Tuning a minibinder against a C4-type zinc ribbon protein

A phenylalanine sits on a helix of the target, its aromatic ring among acidic side chains, a tyrosine and a histidine. The target is a C4-type zinc ribbon domain-containing protein from the Bacteroidota/Chlorobiota group, and the sequence shown may be just one domain of it. All structures and binding outcomes here come from computer prediction, not from measurement.

Target: METRLINLYTLQLIDSHLDELEYFKGDLPQKVRDLSEKVDNLKQKISEKEQEIKNLQLKSDEADLEMVTLAEKIEKYKKQLFQVKTNKQYDALTTEIDNAEKNIEELTKQIAIYDGHIQNAKGDLETFKKELVELEEELTEKQEELAKISKENEEEELTYKHKREKILVKISKSDLALYERIRKAKDGKAVVAIRRNSCGGCFNTVPIQKIVELRQNRKIFTCEQCGRILVSDYIVEESKKLI

Starting binder: DEEAREEYRELVEEFQRILEARRAGVPRDEIKKLLRPLMQAIRKLRKKYDDSDELHELFMAAAKAYKQ

Predicted starting complex, target first:
């Protein structure tokens, strides 16, 4: 009977370590994913701003080219004015020159608007790039932390999984079934010690006569309040030697 | 033994100080920065000394506080 209790509490110690390793990862994998998404979103915003600047520059360049073409037309028409013979021809050329000059004025205003938008977008771009540096530094730091924890967890996890396989060979299928049922129902704590006449799992008082009987290690006792398996301090100390 | 008990008490006191800081309104992200080293220290103490149910309970309490 002592060997059965020692093996069950040893299994509980092993599973407590495996549970800690799982909880120790915490939210770090989720933090890395969240930061990675923020980096990707910011990279997309930067790409969009770069494309916006490129498109605005193309529009400004097109407007400049049109202004050059209109200036050439104005020069041509001004030369033709010296050769006209009728008031009707004079009025037609003057109208064409006036229209071309108005179009140049409108294009000049458009270029000023494009240049203003370009400067604003360049300002936004510099802000986004500074934010990206900060996010990438944080992401790198968290990735290194996760990699370190994962490497440490992997080695220790394999060690405790191996110890678990070894102890399971020593535990009957009925004892294991009882253990696993309680473990699932009671937050991973299936086998607990008595602490100051109380259950180490739920802290309800255990009758003194039951404590005396369980210290004899002649049968499996469970807490009447929570159903956890109760063991004496002797079983706890012997189990620590096996781990 | 006595050294292990002293180290355990120091970790419990640090956990209580962190919980008091949370009640005082310290931001959640700053609380997490305090709890992670504590969780690491509890794990180191379990490896350094024989396993105890008290160290496991302390770790699980700190881990739950970390997620809140």

The binder has 68 residues and meets the target mainly through its second and third helices and the loop between them. Each variant makes its swaps in the baseline, the best binder so far, and is compared with it.

1. Does the M39I variant improve predicted binding? No, it is a large regression. Met39, on the binder's second helix, lies against the target's Phe24, and with isoleucine there the complex has no reliable pose. Isoleucine is also hydrophobic, but it is shorter and branches near the backbone, so it may not fit against the ring as flexible methionine does.

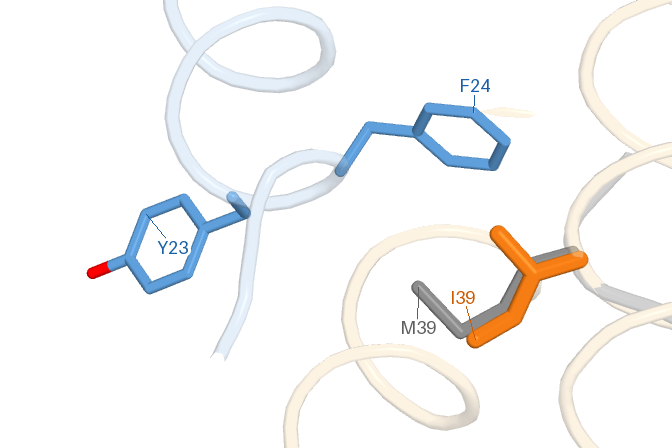
M39I near the target's Tyr23 and Phe24, with the variant laid onto the earlier pose, the old side chain in gray, the new one in orange and target residues in blue. In every panel, a dashed line is a polar contact in that particular model; some don't hold up in repeat predictions, and the text doesn't count them.

2. What does K67A do to predicted binding? It weakens it greatly. Lys67, near the end of the binder's third helix, only grazes the target's Tyr23 and Gly26, yet the alanine variant cannot be placed with confidence. Such light contacts do not explain so large a loss.

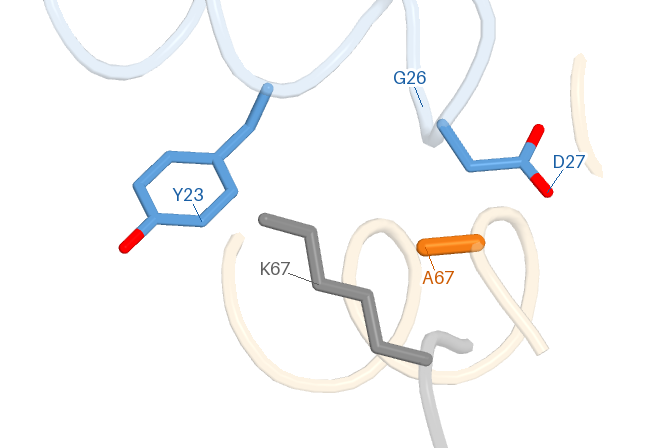
K67A beside the target's Tyr23, Gly26 and Asp27.

3. Does pairing M39Y with D51M sacrifice predicted binding strength? Yes, a great deal. In the baseline, the binder's Met39 touches the target's Phe24, while its loop residue Asp51 rests on the target's His17 and hydrogen-bonds to it. The variant has no dependable pose. Tyrosine may be too bulky, and methionine cannot reproduce aspartate's hydrogen bonding, but the blame cannot be assigned to either swap alone.

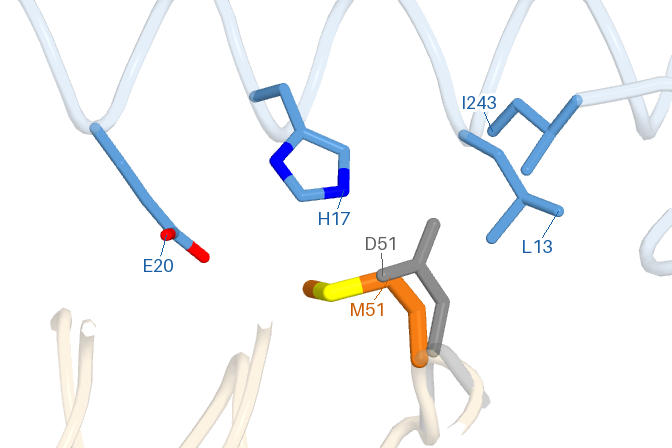
D51M near the target's Leu13, His17, Glu20 and Ile243, with the variant laid onto the earlier pose.

4. Is R43K expected to improve binding? No, it falls far behind. Arg43, on the binder's second helix, forms salt bridges with the target's Glu20 and Glu156, hydrogen-bonds to His17 and leans on Glu20 and Leu21. With lysine, the arrangement of the complex becomes uncertain. The charge is unchanged, so the likely problem is geometry: lysine's compact amino group links separate partners less readily than arginine's broad guanidinium group.

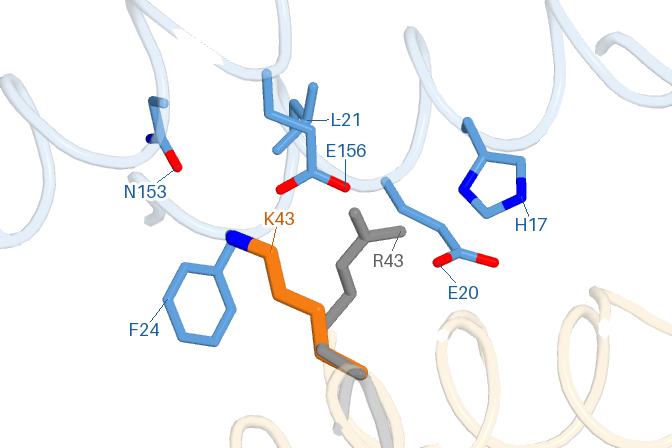
R43K among the target's His17, Glu20, Leu21, Phe24 and Glu156, with the variant laid onto the earlier pose.

5. How does R46K affect modelled binding? It weakens it sharply. Arg46, about a helical turn further along the binder, lies across the target's His17 and Glu20 and forms a salt bridge with the latter. No trustworthy pose emerges for lysine. Arginine's flat end can rest against a ring while pairing with a carboxylate, which may be why positive charge alone is insufficient.

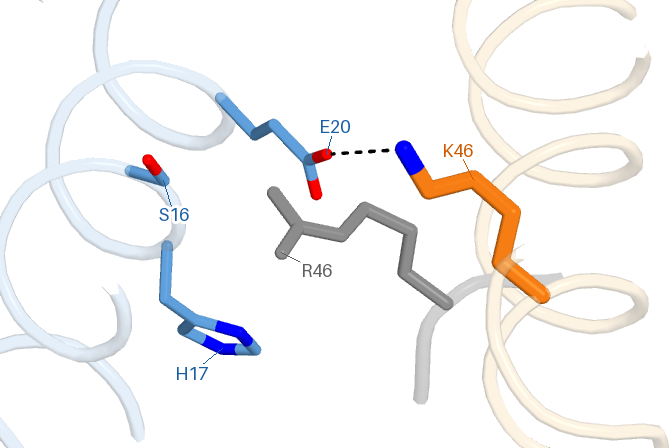
R46K beside the target's Ser16, His17 and Glu20.

6. Do Q40R and R43H together cost predicted binding strength? No, strength is about the same, and the baseline stays. On the binder's second helix, Arg40 keeps glutamine's contact with the target's Phe24 and adds a salt bridge to Glu152 and a hydrogen bond to Asn153. The binder's His43 replaces arginine's salt bridges to the target's Glu20 and Glu156 with hydrogen bonds and touches Phe24, but gives up His17 and Leu21. Elsewhere, the binder's Arg36 loses its hydrogen bond to the target's Phe24 backbone, and its Arg46 and Asp51 stop resting on the target's His17. Gains and losses may cancel, though the separate effect of each swap is unknown.

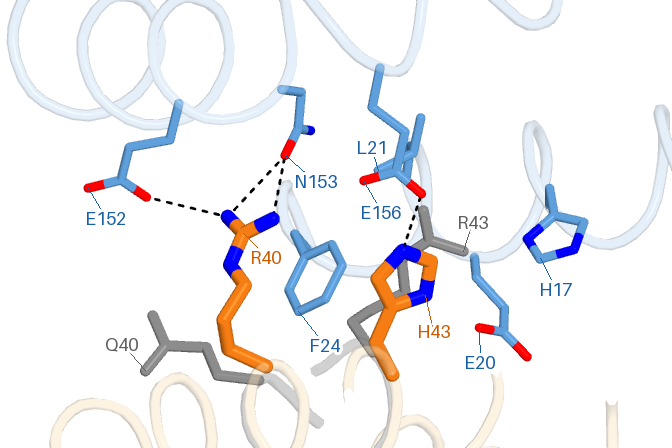
R43H and Q40R near the target's His17, Glu20, Phe24, Glu152, Asn153 and Glu156.

7. Does combining Q40R with K67A improve predicted binding? No, it is a major regression. The binder's Gln40 originally touches the target's Phe24, and its Lys67 brushes Tyr23 and Gly26; the variant gives no credible pose. K67A does similar damage alone, so it could account for the result. Arginine at position 40 does not rescue it.

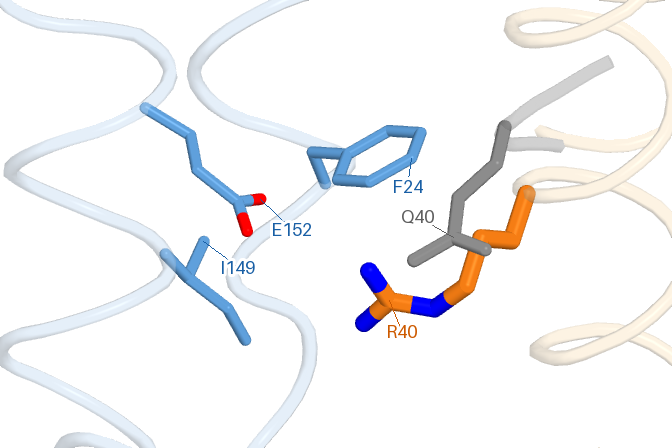
Q40R near the target's Phe24, Ile149 and Glu152.

8. What is D50P predicted to do to binding? It strengthens it greatly, and this variant becomes the baseline. Asp50, in the binder's loop, makes only glancing contact with the target's Lys240, whereas Pro50 hydrogen-bonds through its backbone to the target's His17. The binder's Asp51 moves from His17 to Lys240, and its Met60 gains contact with the target's Asp19 and Glu20, although its Lys47 loses a salt bridge to Glu156. Proline restricts backbone motion, so it plausibly holds the loop in a shape that presents a carbonyl to the histidine.

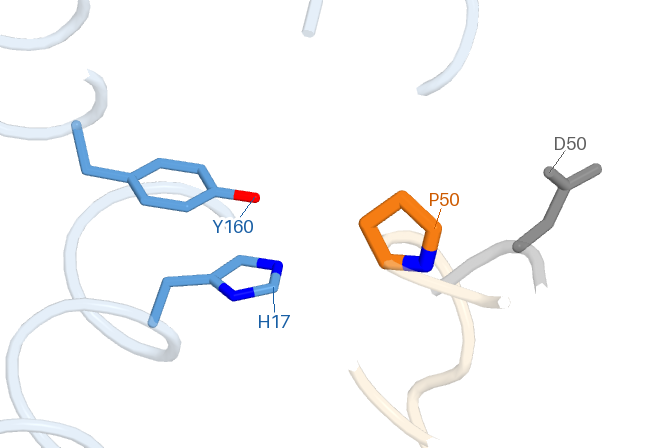
D50P near the target's His17 and Tyr160, with the old binder laid onto the new pose.

9. Do A4L and Q40R together sacrifice computed binding strength? No, strength improves, and both swaps join Pro50 in the baseline. Position 4, on the binder's first helix, has no lasting target contact as alanine or leucine. The binder's Arg40 retains the contact with the target's Phe24 and adds a salt bridge to Glu152. The binder's Arg43 also gains a hydrogen bond to the target's His17 while leaving Phe24, and its Asp51 forms a salt bridge with Lys240. Arg40 offers the more visible explanation, but neither swap is tested alone.

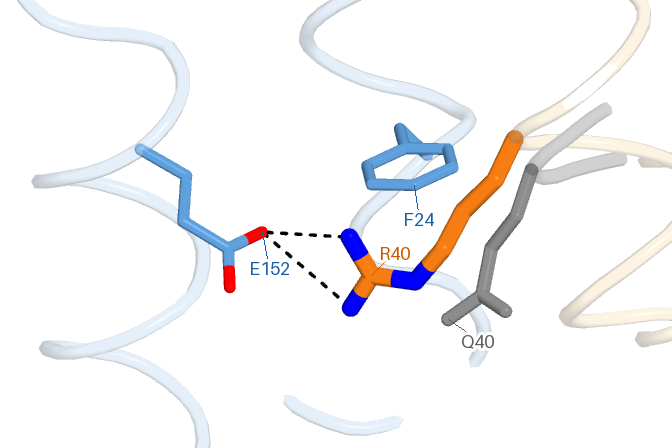
Q40R beside the target's Phe24 and Glu152.

10. Does R43G represent an improvement in modelled binding? No, it is a steep regression. Glycine removes the binder side chain that links the target's His17, Glu20 and Glu156, and the complex no longer settles into a clear pose. Losing those polar links is the likely cause, and glycine may also loosen the helix.

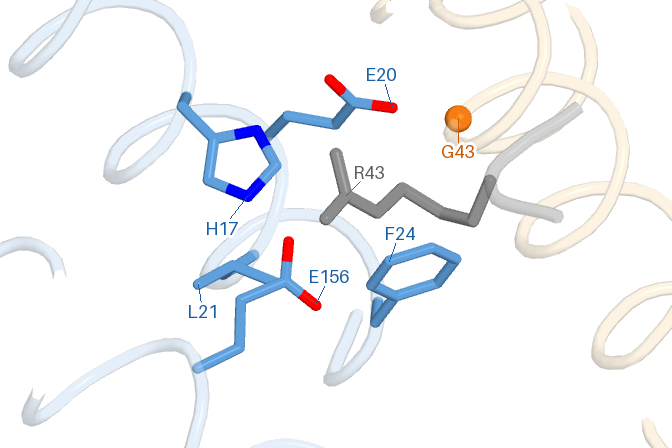
R43G facing the target's His17, Glu20, Leu21, Phe24 and Glu156.

11. What does F59H do to expected binding? It weakens it severely. Phe59, on the binder's third helix, nestles against the target's Glu20 and Phe24; with histidine, the placement of the binder is doubtful. Histidine is aromatic too, but smaller and more polar, so it probably covers the target's ring less well.

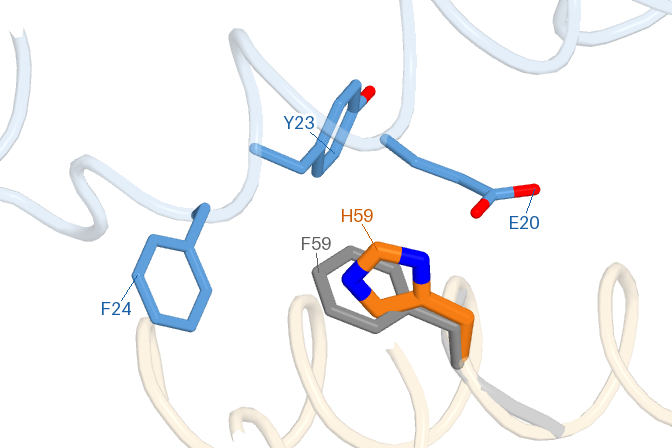
F59H near the target's Glu20, Tyr23 and Phe24, with the variant laid onto the earlier pose.

12. Does R43M give up predicted binding strength? Yes, by a wide margin. The binder's Met43 fits against the target's His17, Glu20, Leu21 and Phe24, but lacks arginine's salt bridges and hydrogen bond. The binder's Pro50 and Arg36 also lose their hydrogen bonds, to the target's His17 and Phe24 respectively. Filling the space seems insufficient here. Histidine, the only replacement that holds level, albeit alongside Q40R, keeps polar links to the target's Glu20 and Glu156.

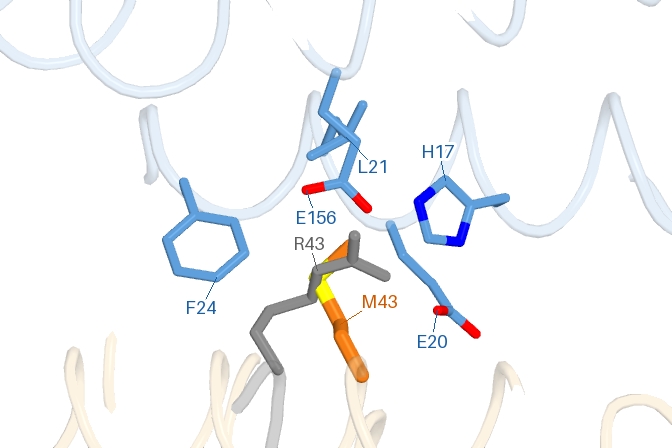
R43M among the target's His17, Glu20, Leu21, Phe24 and Glu156.

13. Is the R46E variant predicted to bind better? No, it is much worse. The binder's Arg46 now hydrogen-bonds to the target's His17 as well as forming its salt bridge with Glu20. The glutamate variant yields no convincing pose. Placing a negative charge beside the target's Glu20 probably causes repulsion, although the result with lysine suggests that losing arginine's shape is costly in itself.

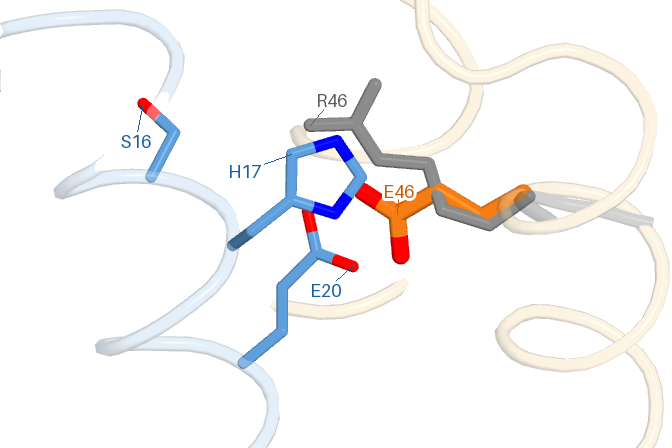
R46E near the target's Ser16, His17 and Glu20, with the variant laid onto the earlier pose.

14. What effect does R36S have on computed binding? It weakens it. Arg36, on the binder's second helix, hydrogen-bonds to the backbone of the target's Phe24, whereas serine makes no persistent contact, presumably because it is too short. The salt bridges from the binder's Lys32 to the target's Asp27, and from its Arg40 to Glu152, also vanish. A new contact between the binder's Tyr66 and the target's Asp27 apparently does not compensate.

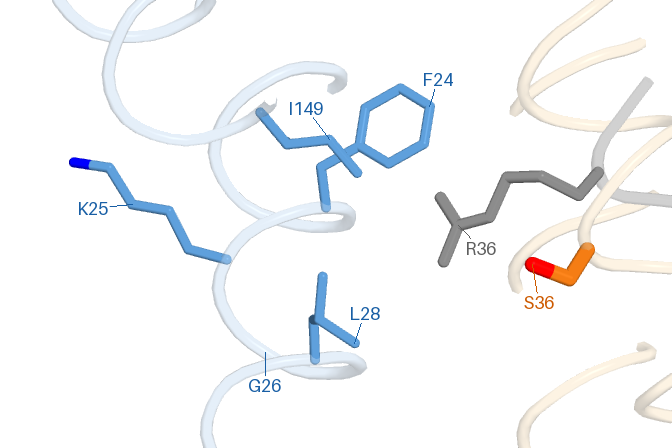
R36S near the target's Phe24, Lys25, Gly26 and Ile149.

15. Does Y66F sacrifice predicted binding strength? Yes, strength drops. Either ring at this position on the binder's third helix rests on the target's Gly26. The binder's Arg43 gains contact with the target's Leu21 and Phe24, while its Met60 loses touch with Glu20. The swap removes only a hydroxyl, with no identified hydrogen bond to the target, so the contacts leave the decline largely unexplained.

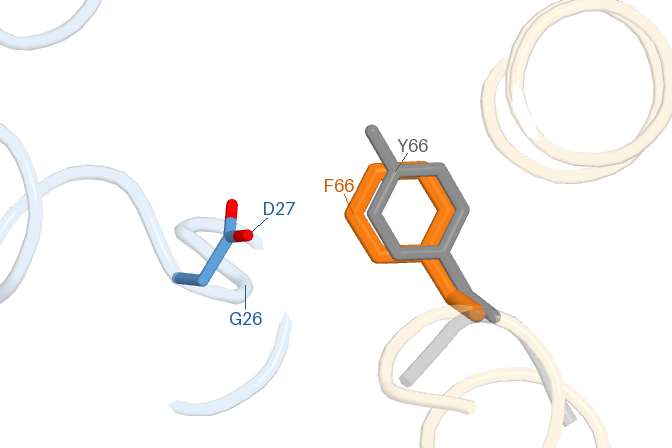
Y66F beside the target's Gly26 and Asp27.

The best design overall is variant 9, carrying A4L, Q40R and D50P. It is predicted to bind far better than the starting binder, with a confidently modelled interface.

Final binder: DEELREEYRELVEEFQRILEARRAGVPRDEIKKLLRPLMRAIRKLRKKYPDSDELHELFMAAAKAYKQ

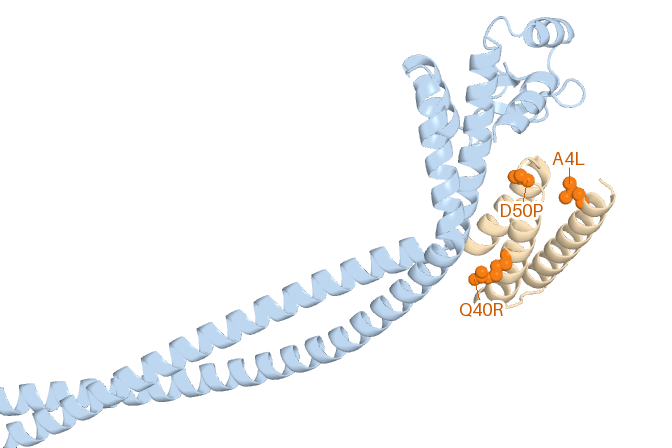
The whole final complex, with the target in pale blue, the binder in pale orange and the side chains that differ from the start as orange spheres.

The predictions favor a binder that surrounds the target's Phe24 with methionine at binder position 39 and phenylalanine at 59, while a long arginine at 36 reaches the Phe24 backbone. Around the target's His17, Glu20 and Glu156, they favor arginines at binder positions 43 and 46, with proline at 50 offering a backbone hydrogen bond to His17. Arginine at 40 suits the target's Glu152, though its benefit appears only together with Leu4. The binder's His56, Met60 and Ala63 extend the contact along the target's helix from Ser16 to Tyr23, but are untested.

The predictions disfavor isoleucine at binder position 39, histidine at 59, serine at 36, lysine or glutamate at 46, and lysine, glycine or methionine at 43. They also favor keeping the binder's Tyr66 and Lys67 beside the target's Gly26, modest as those contacts look. On this surface, preserving a side chain's charge or hydrophobicity is often not enough to preserve predicted binding.